The target is a winged helix-turn-helix transcriptional regulator from Gemmatimonas sp. Its site is mostly helical, combining nonpolar and aromatic side chains with an acidic stretch and a glycine-containing loop.

Target sequence: MSKPAAVCPGAAPCSVETETVRDILGSIADKWTLLVLDELDERTLRFTALQRALGGISQKMLTQTLREMERNGFVERTVYPTVPPRVEYTLTPMGRDLGKAICGVWGWTSDNYARVVDARRAFDTKAAVPEAVAR

Starting 64-residue minibinder: SPFRRKRRRALYRFIIVVLIIKAGGYDADKVFRKIQFMSDDELKEAALKIANNDDDFESYFSDD

A model of the two together, with the target as the first chain:
Amino acid sequence: MSKPAAVCPGAAPCSVETETVRDILGSIADKWTLLVLDELDERTLRFTALQRALGGISQKMLTQTLREMERNGFVERTVYPTVPPRVEYTLTPMGRDLGKAICGVWGWTSDNYARVVDARRAFDTKAAVPEAVAR
Amino acid sequence: SPFRRKRRRALYRFIIVVLIIKAGGYDADKVFRKIQFMSDDELKEAALKIANNDDDFESYFSDD
Repeated sequence: MSKPAAVCPGAAPCSVETETVRDILGSIADKWTLLVLDELDERTLRFTALQRALGGISQKMLTQTLREMERNGFVERTVYPTVPPRVEYTLTPMGRDLGKAICGVWGWTSDNYARVVDARRAFDTKAAVPEAVAR
Repeated sequence: SPFRRKRRRALYRFIIVVLIIKAGGYDADKVFRKIQFMSDDELKEAALKIANNDDDFESYFSDD
């Protein structure tokens, strides 16, 4: 038995699922996906309420976004047998975890913004003085 | 729900920064400074206008 060549540290799959990982990252970089995540945070909404909250989104775009989110397991679509049928959308646990992860990235940026600006200024000042001269 | 408000603001700011920097023509430092002081409603409105390519968002971030 030969050892798999593409095993990542920490037992996470790497190269075998690269296309799937790219598709997921592309989905979470989609502006409408992020806005739907926020509107469904701790809420269950019908399509028209969600469209109204996301003022300006077309019906076609919201339909596509919700289908992709459902396909990825971020959103659950529930049909109630009322007359007429009532359809509701809510975040899955994975969808809620995704929202937390995105907030974590922004939180890190807020915590470190000043440090990054300072580092850039130090680098730019150093780079403005030729290294052969300024030492 | 101060936690929920903080999370929502972070999400809107992330969306604005990503979209504005991707579009170009804006100073990231200026965008970041302005979004820190925008209200919840201003952040949501800006994020939605940018998402819809609505030119009105530019008033939040353009130079005088």

All structures and effects on binding here are computed, not measured, and reflect a prediction model's assessment of the interface. Each candidate is made from the template, the best design so far. Residues belong to the binder unless marked as the target's.

## Candidate 1

F14K replaces a helix 1 ring lying against target L34, I102 and W106. Does the candidate retain less predicted affinity than the template?

Yes, it is predicted to retain less. The binder can no longer be placed reliably, probably because this nonpolar patch cannot accommodate a charge.

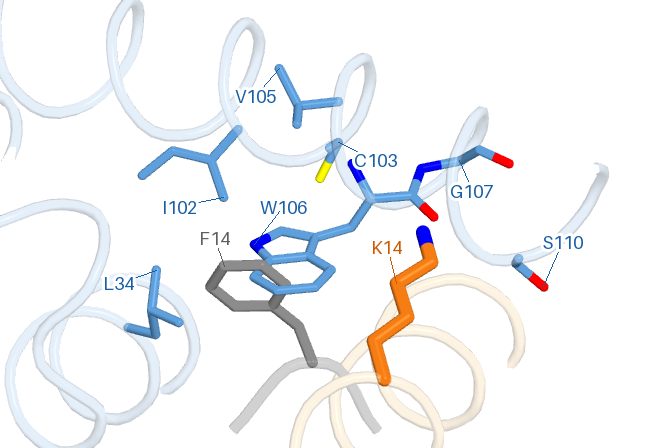
F14K near target L34, I102 and W106, with the old side chain gray, the new one orange and target residues blue. Only one of the repeated predictions is pictured each time, with dashes for its possible hydrogen bonds; the description keeps to bonds found in a majority of the models.

## Candidate 2

R13Q/N52H changes an arginine on target W106 and an asparagine that touches target W32 and G56 and hydrogen-bonds to the target G55 backbone. Would modelled binding suffer?

No, it improves, and this becomes the template. Q13 hydrogen-bonds to target W106, and H52 to the backbone of target L54 and G55. Either added bond may help.

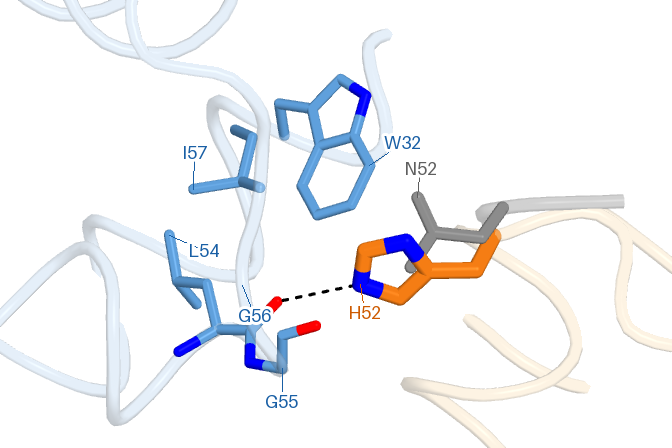
N52H beside target W32, L54 and G55.

## Candidate 3

R8I/K44Q replaces two salt-bridging residues: R8 pairs with target D38 and E39, and K44 with target E39. True or false: predicted binding is less tight than the template's.

True. I8 still touches target D38, but Q44 only grazes the target. The lost charge pairs probably outweigh a new hydrogen bond from Y12 to target E39.

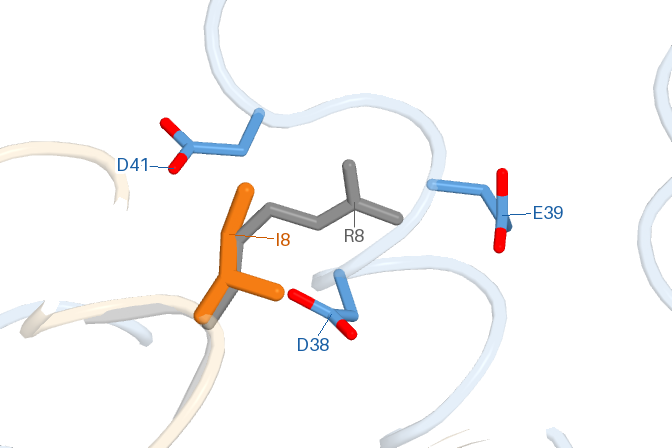
R8I beside target D38, E39 and D41.

## Candidate 4

L19K/A51Q alters two neighbors of target K31. A51 bonds to it through the backbone and also touches target W32. Is the candidate predicted to bind less well than the template?

Yes, it is predicted to bind far less well, and no reliable placement emerges. K19 may repel target K31, or Q51 may crowd it.

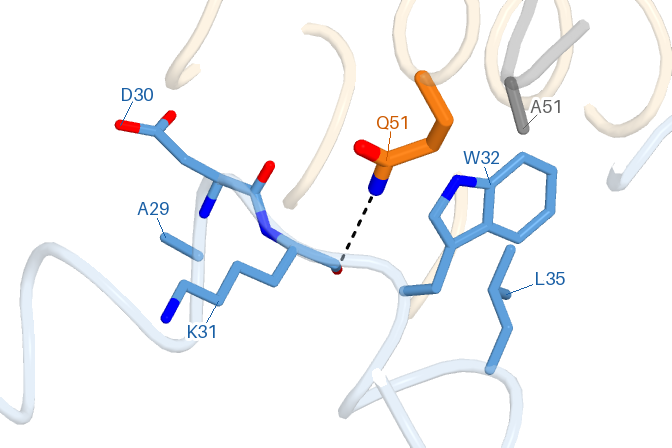
A51Q near target K31, W32 and L35.

## Candidate 5

A23M lengthens a helix 1 residue with no consistent target contact. Is less affinity predicted than for the template?

No, more is predicted, and the edit is kept. M23 makes no lasting contact either, so the contacts do not explain the gain.

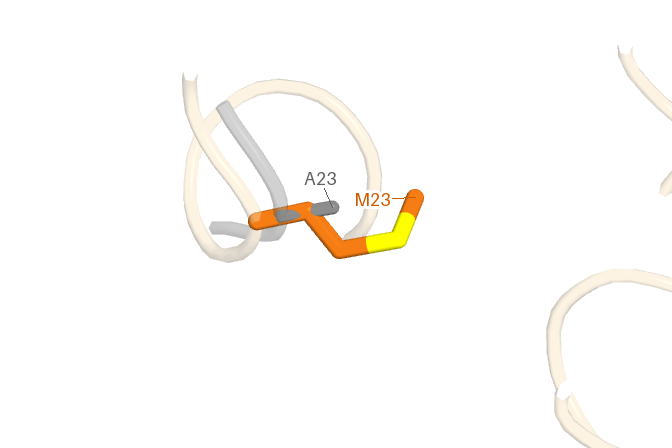
A23M, with no target residue close enough to draw.

## Candidate 6

R4E/F32Y changes an arginine against target D41, E42 and R43, and a ring against target W106, S110 and Y113. Would computed binding suffer?

Yes, it would. E4 only brushes target E42, R7 loses its salt bridge to that residue, and Y32 loses target S110. Repulsion between acids is plausible, though the tyrosine may contribute.

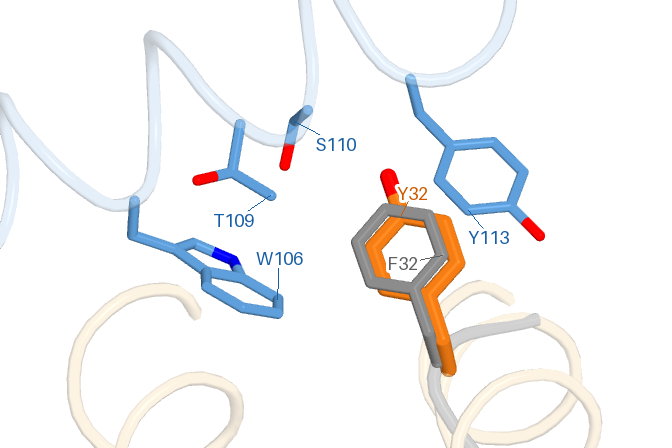
F32Y beside target W106, S110 and Y113.

## Candidate 7

Q13K/D55P replaces the glutamine hydrogen-bonded to target W106 and a helix 4 aspartate without a regular target partner. True or false: the candidate is predicted to bind less tightly.

False; predicted binding is roughly equal, and the template stays. K13 rests on target W106 without the hydrogen bond, suggesting that the bond is dispensable.

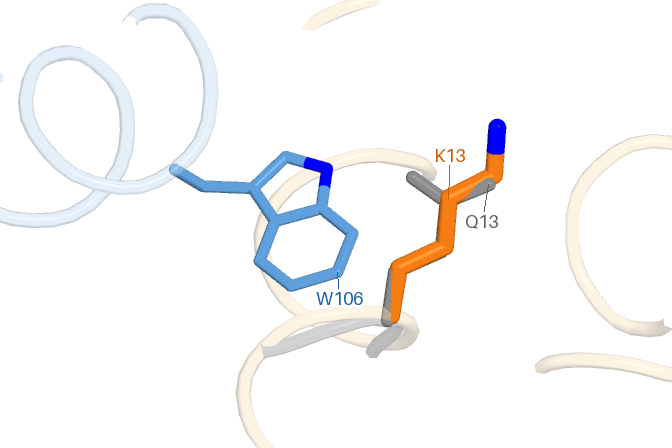
Q13K beside target W106.

## Candidate 8

R4D alone replaces the arginine that lies along target D41 to R43 and hydrogen-bonds to the target D41 backbone. Is the candidate expected to bind less well?

Yes, predicted binding is weaker. D4 loses the bond and sits near target E42, while L11 leaves target L34. A short acid probably suits this acidic loop poorly.

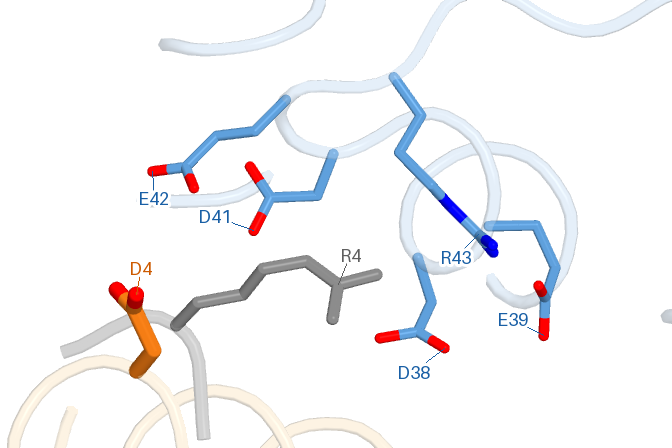
R4D near target D41, E42 and R43.

## Candidate 9

I15A/A51E trims a residue on target L34 and L35 and enlarges one on target K31 and W32. Does predicted affinity fall?

No, it stays about the same, and the template stands. A15 keeps target L34, while E51 makes only glancing contact. Several contacts disappear elsewhere, but new ones may compensate: V18 meets target A29, and R33 and K44 hydrogen-bond to target Y113 and A53, respectively.

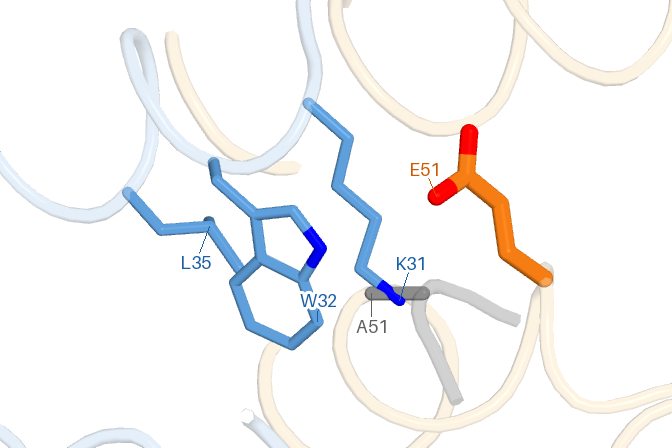
A51E near target K31, W32 and L35.

## Candidate 10

L11K replaces a leucine nestled among target L34, D38 and I102. Would modelled binding suffer?

Yes. K11 gains a salt bridge to target D41 but leaves target L34 and I102. The charge pair apparently cannot repay the lost hydrophobic contact.

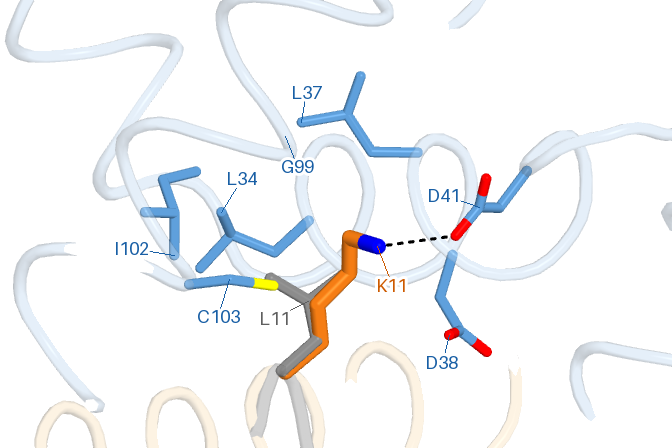
L11K among target L34, D38, D41 and I102.

## Candidate 11

F14I/L19F changes the ring on target L34, I102 and W106 and the leucine on target K31. True or false: computed binding weakens.

True. I14 reaches only target W106, F19 finds no stable partner, and L11 shifts off target L34 and I102. Isoleucine may underfill the patch, although neither edit is isolated.

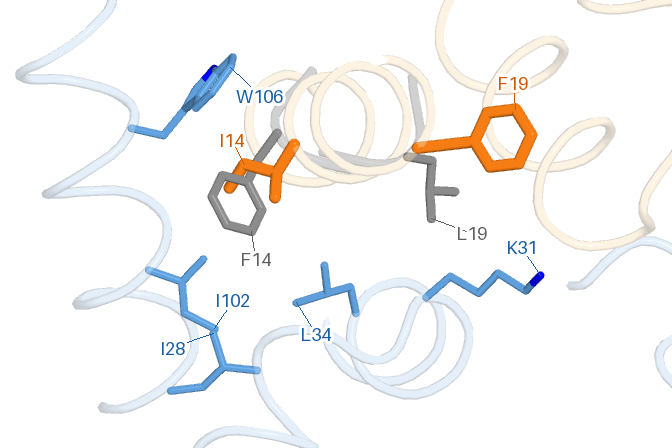
F14I/L19F with target K31, L34, I102 and W106.

## Candidate 12

H52N reverts the histidine that touches target W32 and bonds to the backbone of target L54 and G55. Is the candidate predicted to bind less well?

Yes, predicted binding is weaker. N52 keeps the bond to target G55 but not target L54. This isolates a benefit of histidine, which probably fits the loop better.

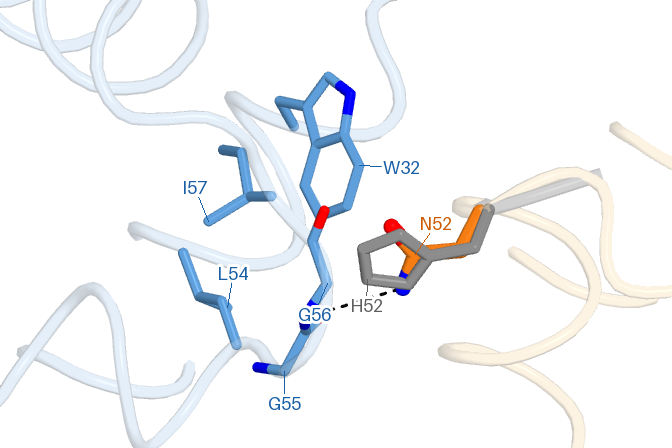
H52N beside target W32, L54 and G55.

## Candidate 13

R8M/Q36V replaces an arginine against target D38 and a glutamine grazing target S110. Does the candidate retain less predicted affinity?

Yes, it is predicted to retain less. M8 still meets target D38, and V36 has no persistent contact. Losing positive charge near an acid may matter, though R8 forms no salt bridge in this template.

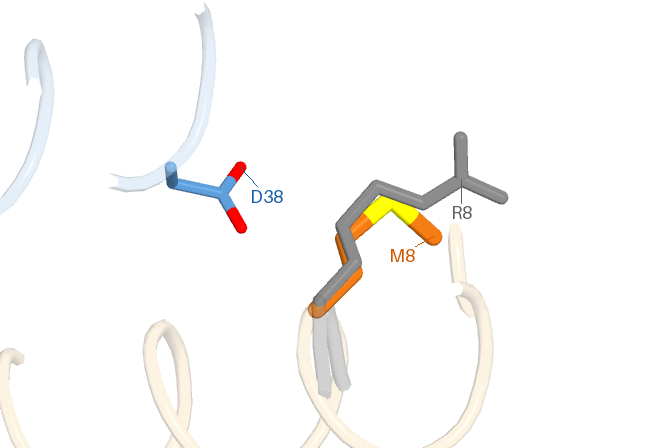
R8M beside target D38.

## Candidate 14

L48F/A51D alters helix 3, where L48 touches target L35 and L54 and A51 touches target K31 and W32. Would predicted binding suffer?

Yes, greatly. F48 loses both partners, D51 keeps only target K31, and R4 and R7 lose bonds to the acidic loop. Added bulk or charge probably displaces the binder.

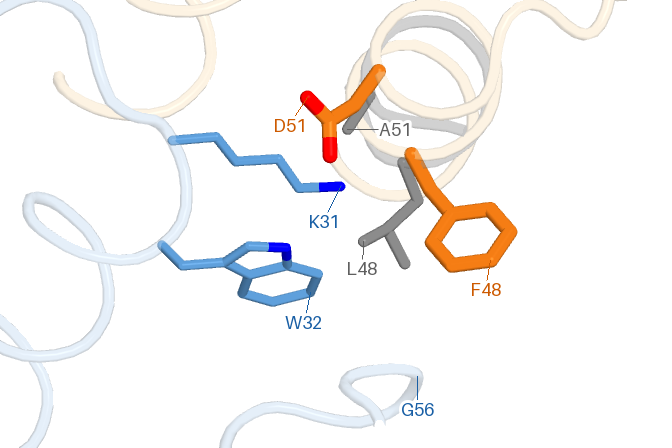
L48F/A51D near target K31, W32 and G56, with the old binder laid onto the new pose.

## Candidate 15

Y12F/I15A removes a hydroxyl bonded to target D38 and shortens the isoleucine on target L34 and L35. True or false: modelled binding is less tight.

False; modelled binding is tighter, and both edits enter the template. F12 still touches target L35 and D38, and A15 touches target L34. Contacts are only lost, so they leave the gain unexplained.

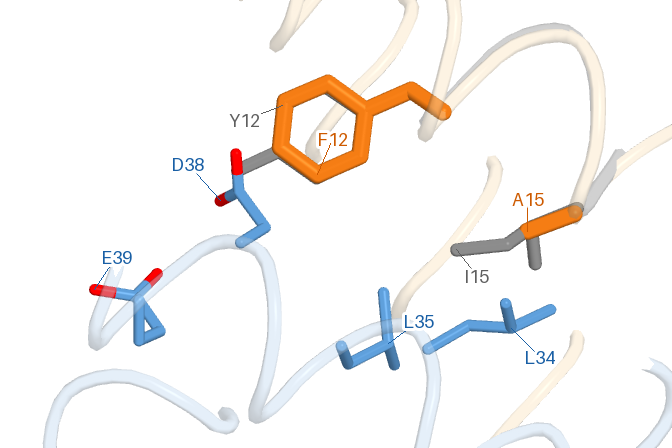
Y12F/I15A beside target L34, L35 and D38.

## Candidate 16

Q13F/H52N replaces the hydrogen-bond partners of target W106 and of target L54 and G55. Is the candidate expected to bind less well?

Yes, far poorer binding is expected, with no dependable placement. H52N alone cost less on an earlier template, so the bulky F13 may add to the damage.

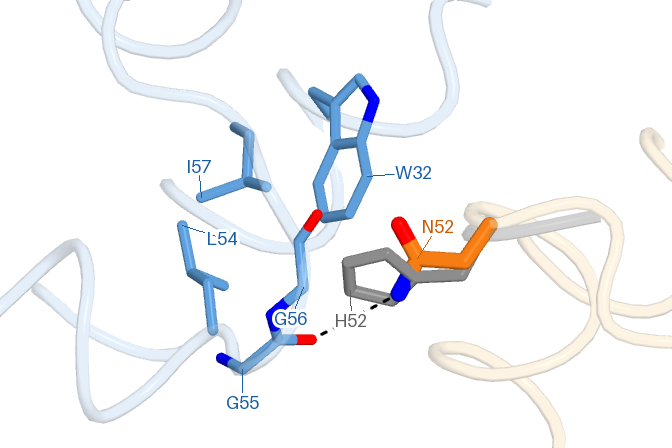
H52N near target W32, G55 and G56.

## Candidate 17

A51I enlarges the alanine against target K31 and W32. Is less affinity predicted?

Yes, far less. I51 keeps those contacts and adds target L35, so the contacts do not explain the drop. A rigid, branched side chain may strain this close approach, whereas the flexible glutamate tolerated in candidate 9 could turn away.

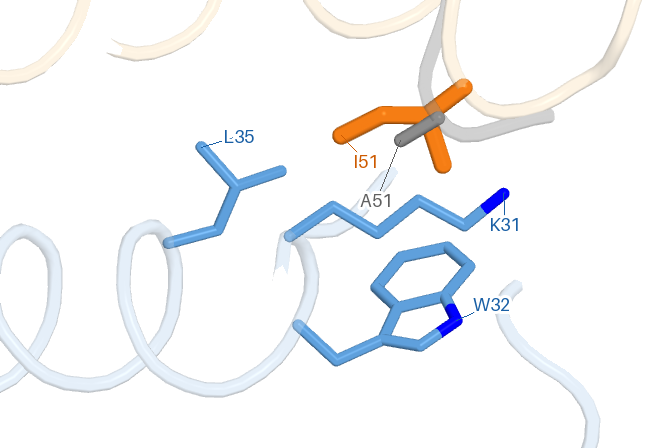
A51I beside target K31, W32 and L35.

## Candidate 18

Q13M/H52N changes the glutamine on target W106 and the histidine on target W32, L54 and G55. Would computed binding suffer?

Yes. M13 touches target W106 without a hydrogen bond, and N52 lacks the bond to target L54. Losing histidine could be explanation enough.

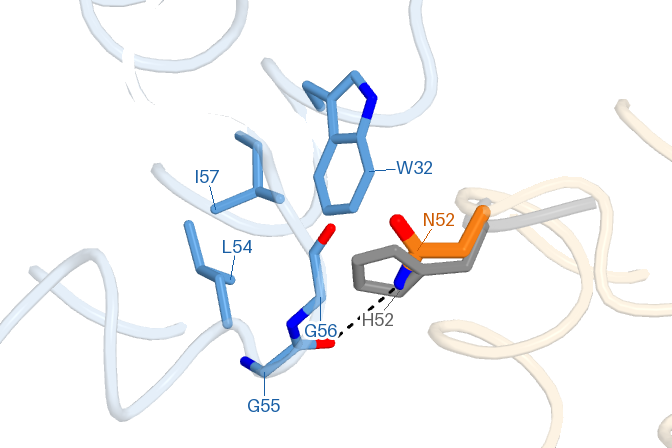
H52N with target W32, L54 and G55.

## Candidate 19

L19A/A47L shortens the leucine on target K31 and extends an alanine that just reaches target L35. True or false: predicted binding is less tight.

False; predicted binding is tighter, and both edits are kept. A19 withdraws from the interface, L47 and L48 engage target L35, and I50 meets target K31. Helix 3 appears to seat better, though neither edit can be credited alone.

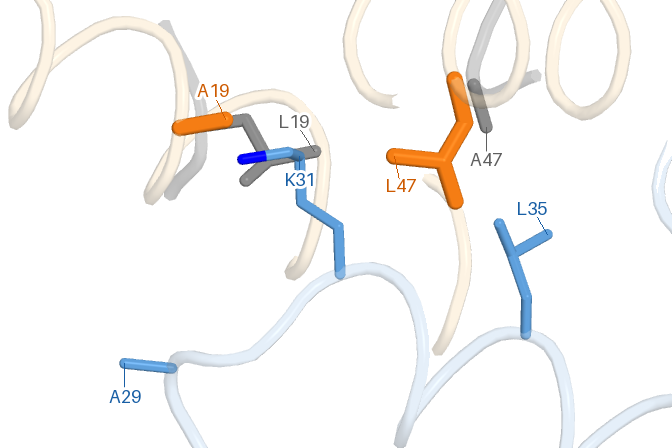
L19A/A47L near target A29, K31 and L35.

## What the target wants

Candidate 19 is the best design, predicted to bind far better than the start and with a confidently modelled interface. It carries Y12F/R13Q/I15A/L19A/A23M/A47L/N52H.

Final sequence: SPFRRKRRRALFQFAIVVAIIKMGGYDADKVFRKIQFMSDDELKEALLKIAHNDDDFESYFSDD

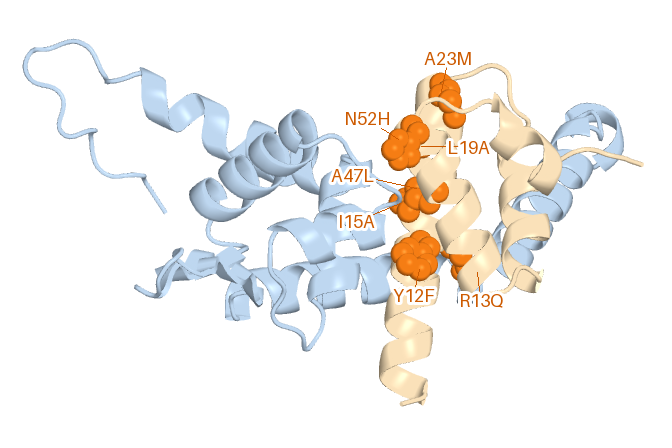
The final complex, with the target pale blue, the binder pale orange and changed side chains as orange spheres.

The predictions favor a hydrophobic center, with leucine at 11 and phenylalanine at 14 against target L34 and I102, and F14 and F32 against target W106. Along the target's acidic D38 to E42 stretch, they favor arginine at 4 and probably the positive charges at 7, 8 and 44.

On helix 3, they favor leucines at 47 and 48 against target L35, alanine at 51, and histidine at 52 beside target W32 and G55. F12 with A15, A19 alongside L47, and M23 are also favored, for less clear reasons.

They argue against lysine at 11 or 14, an acid at 4 and asparagine at 52. Enlarging residue 51 is also risky: only glutamate, paired with I15A, preserves predicted binding.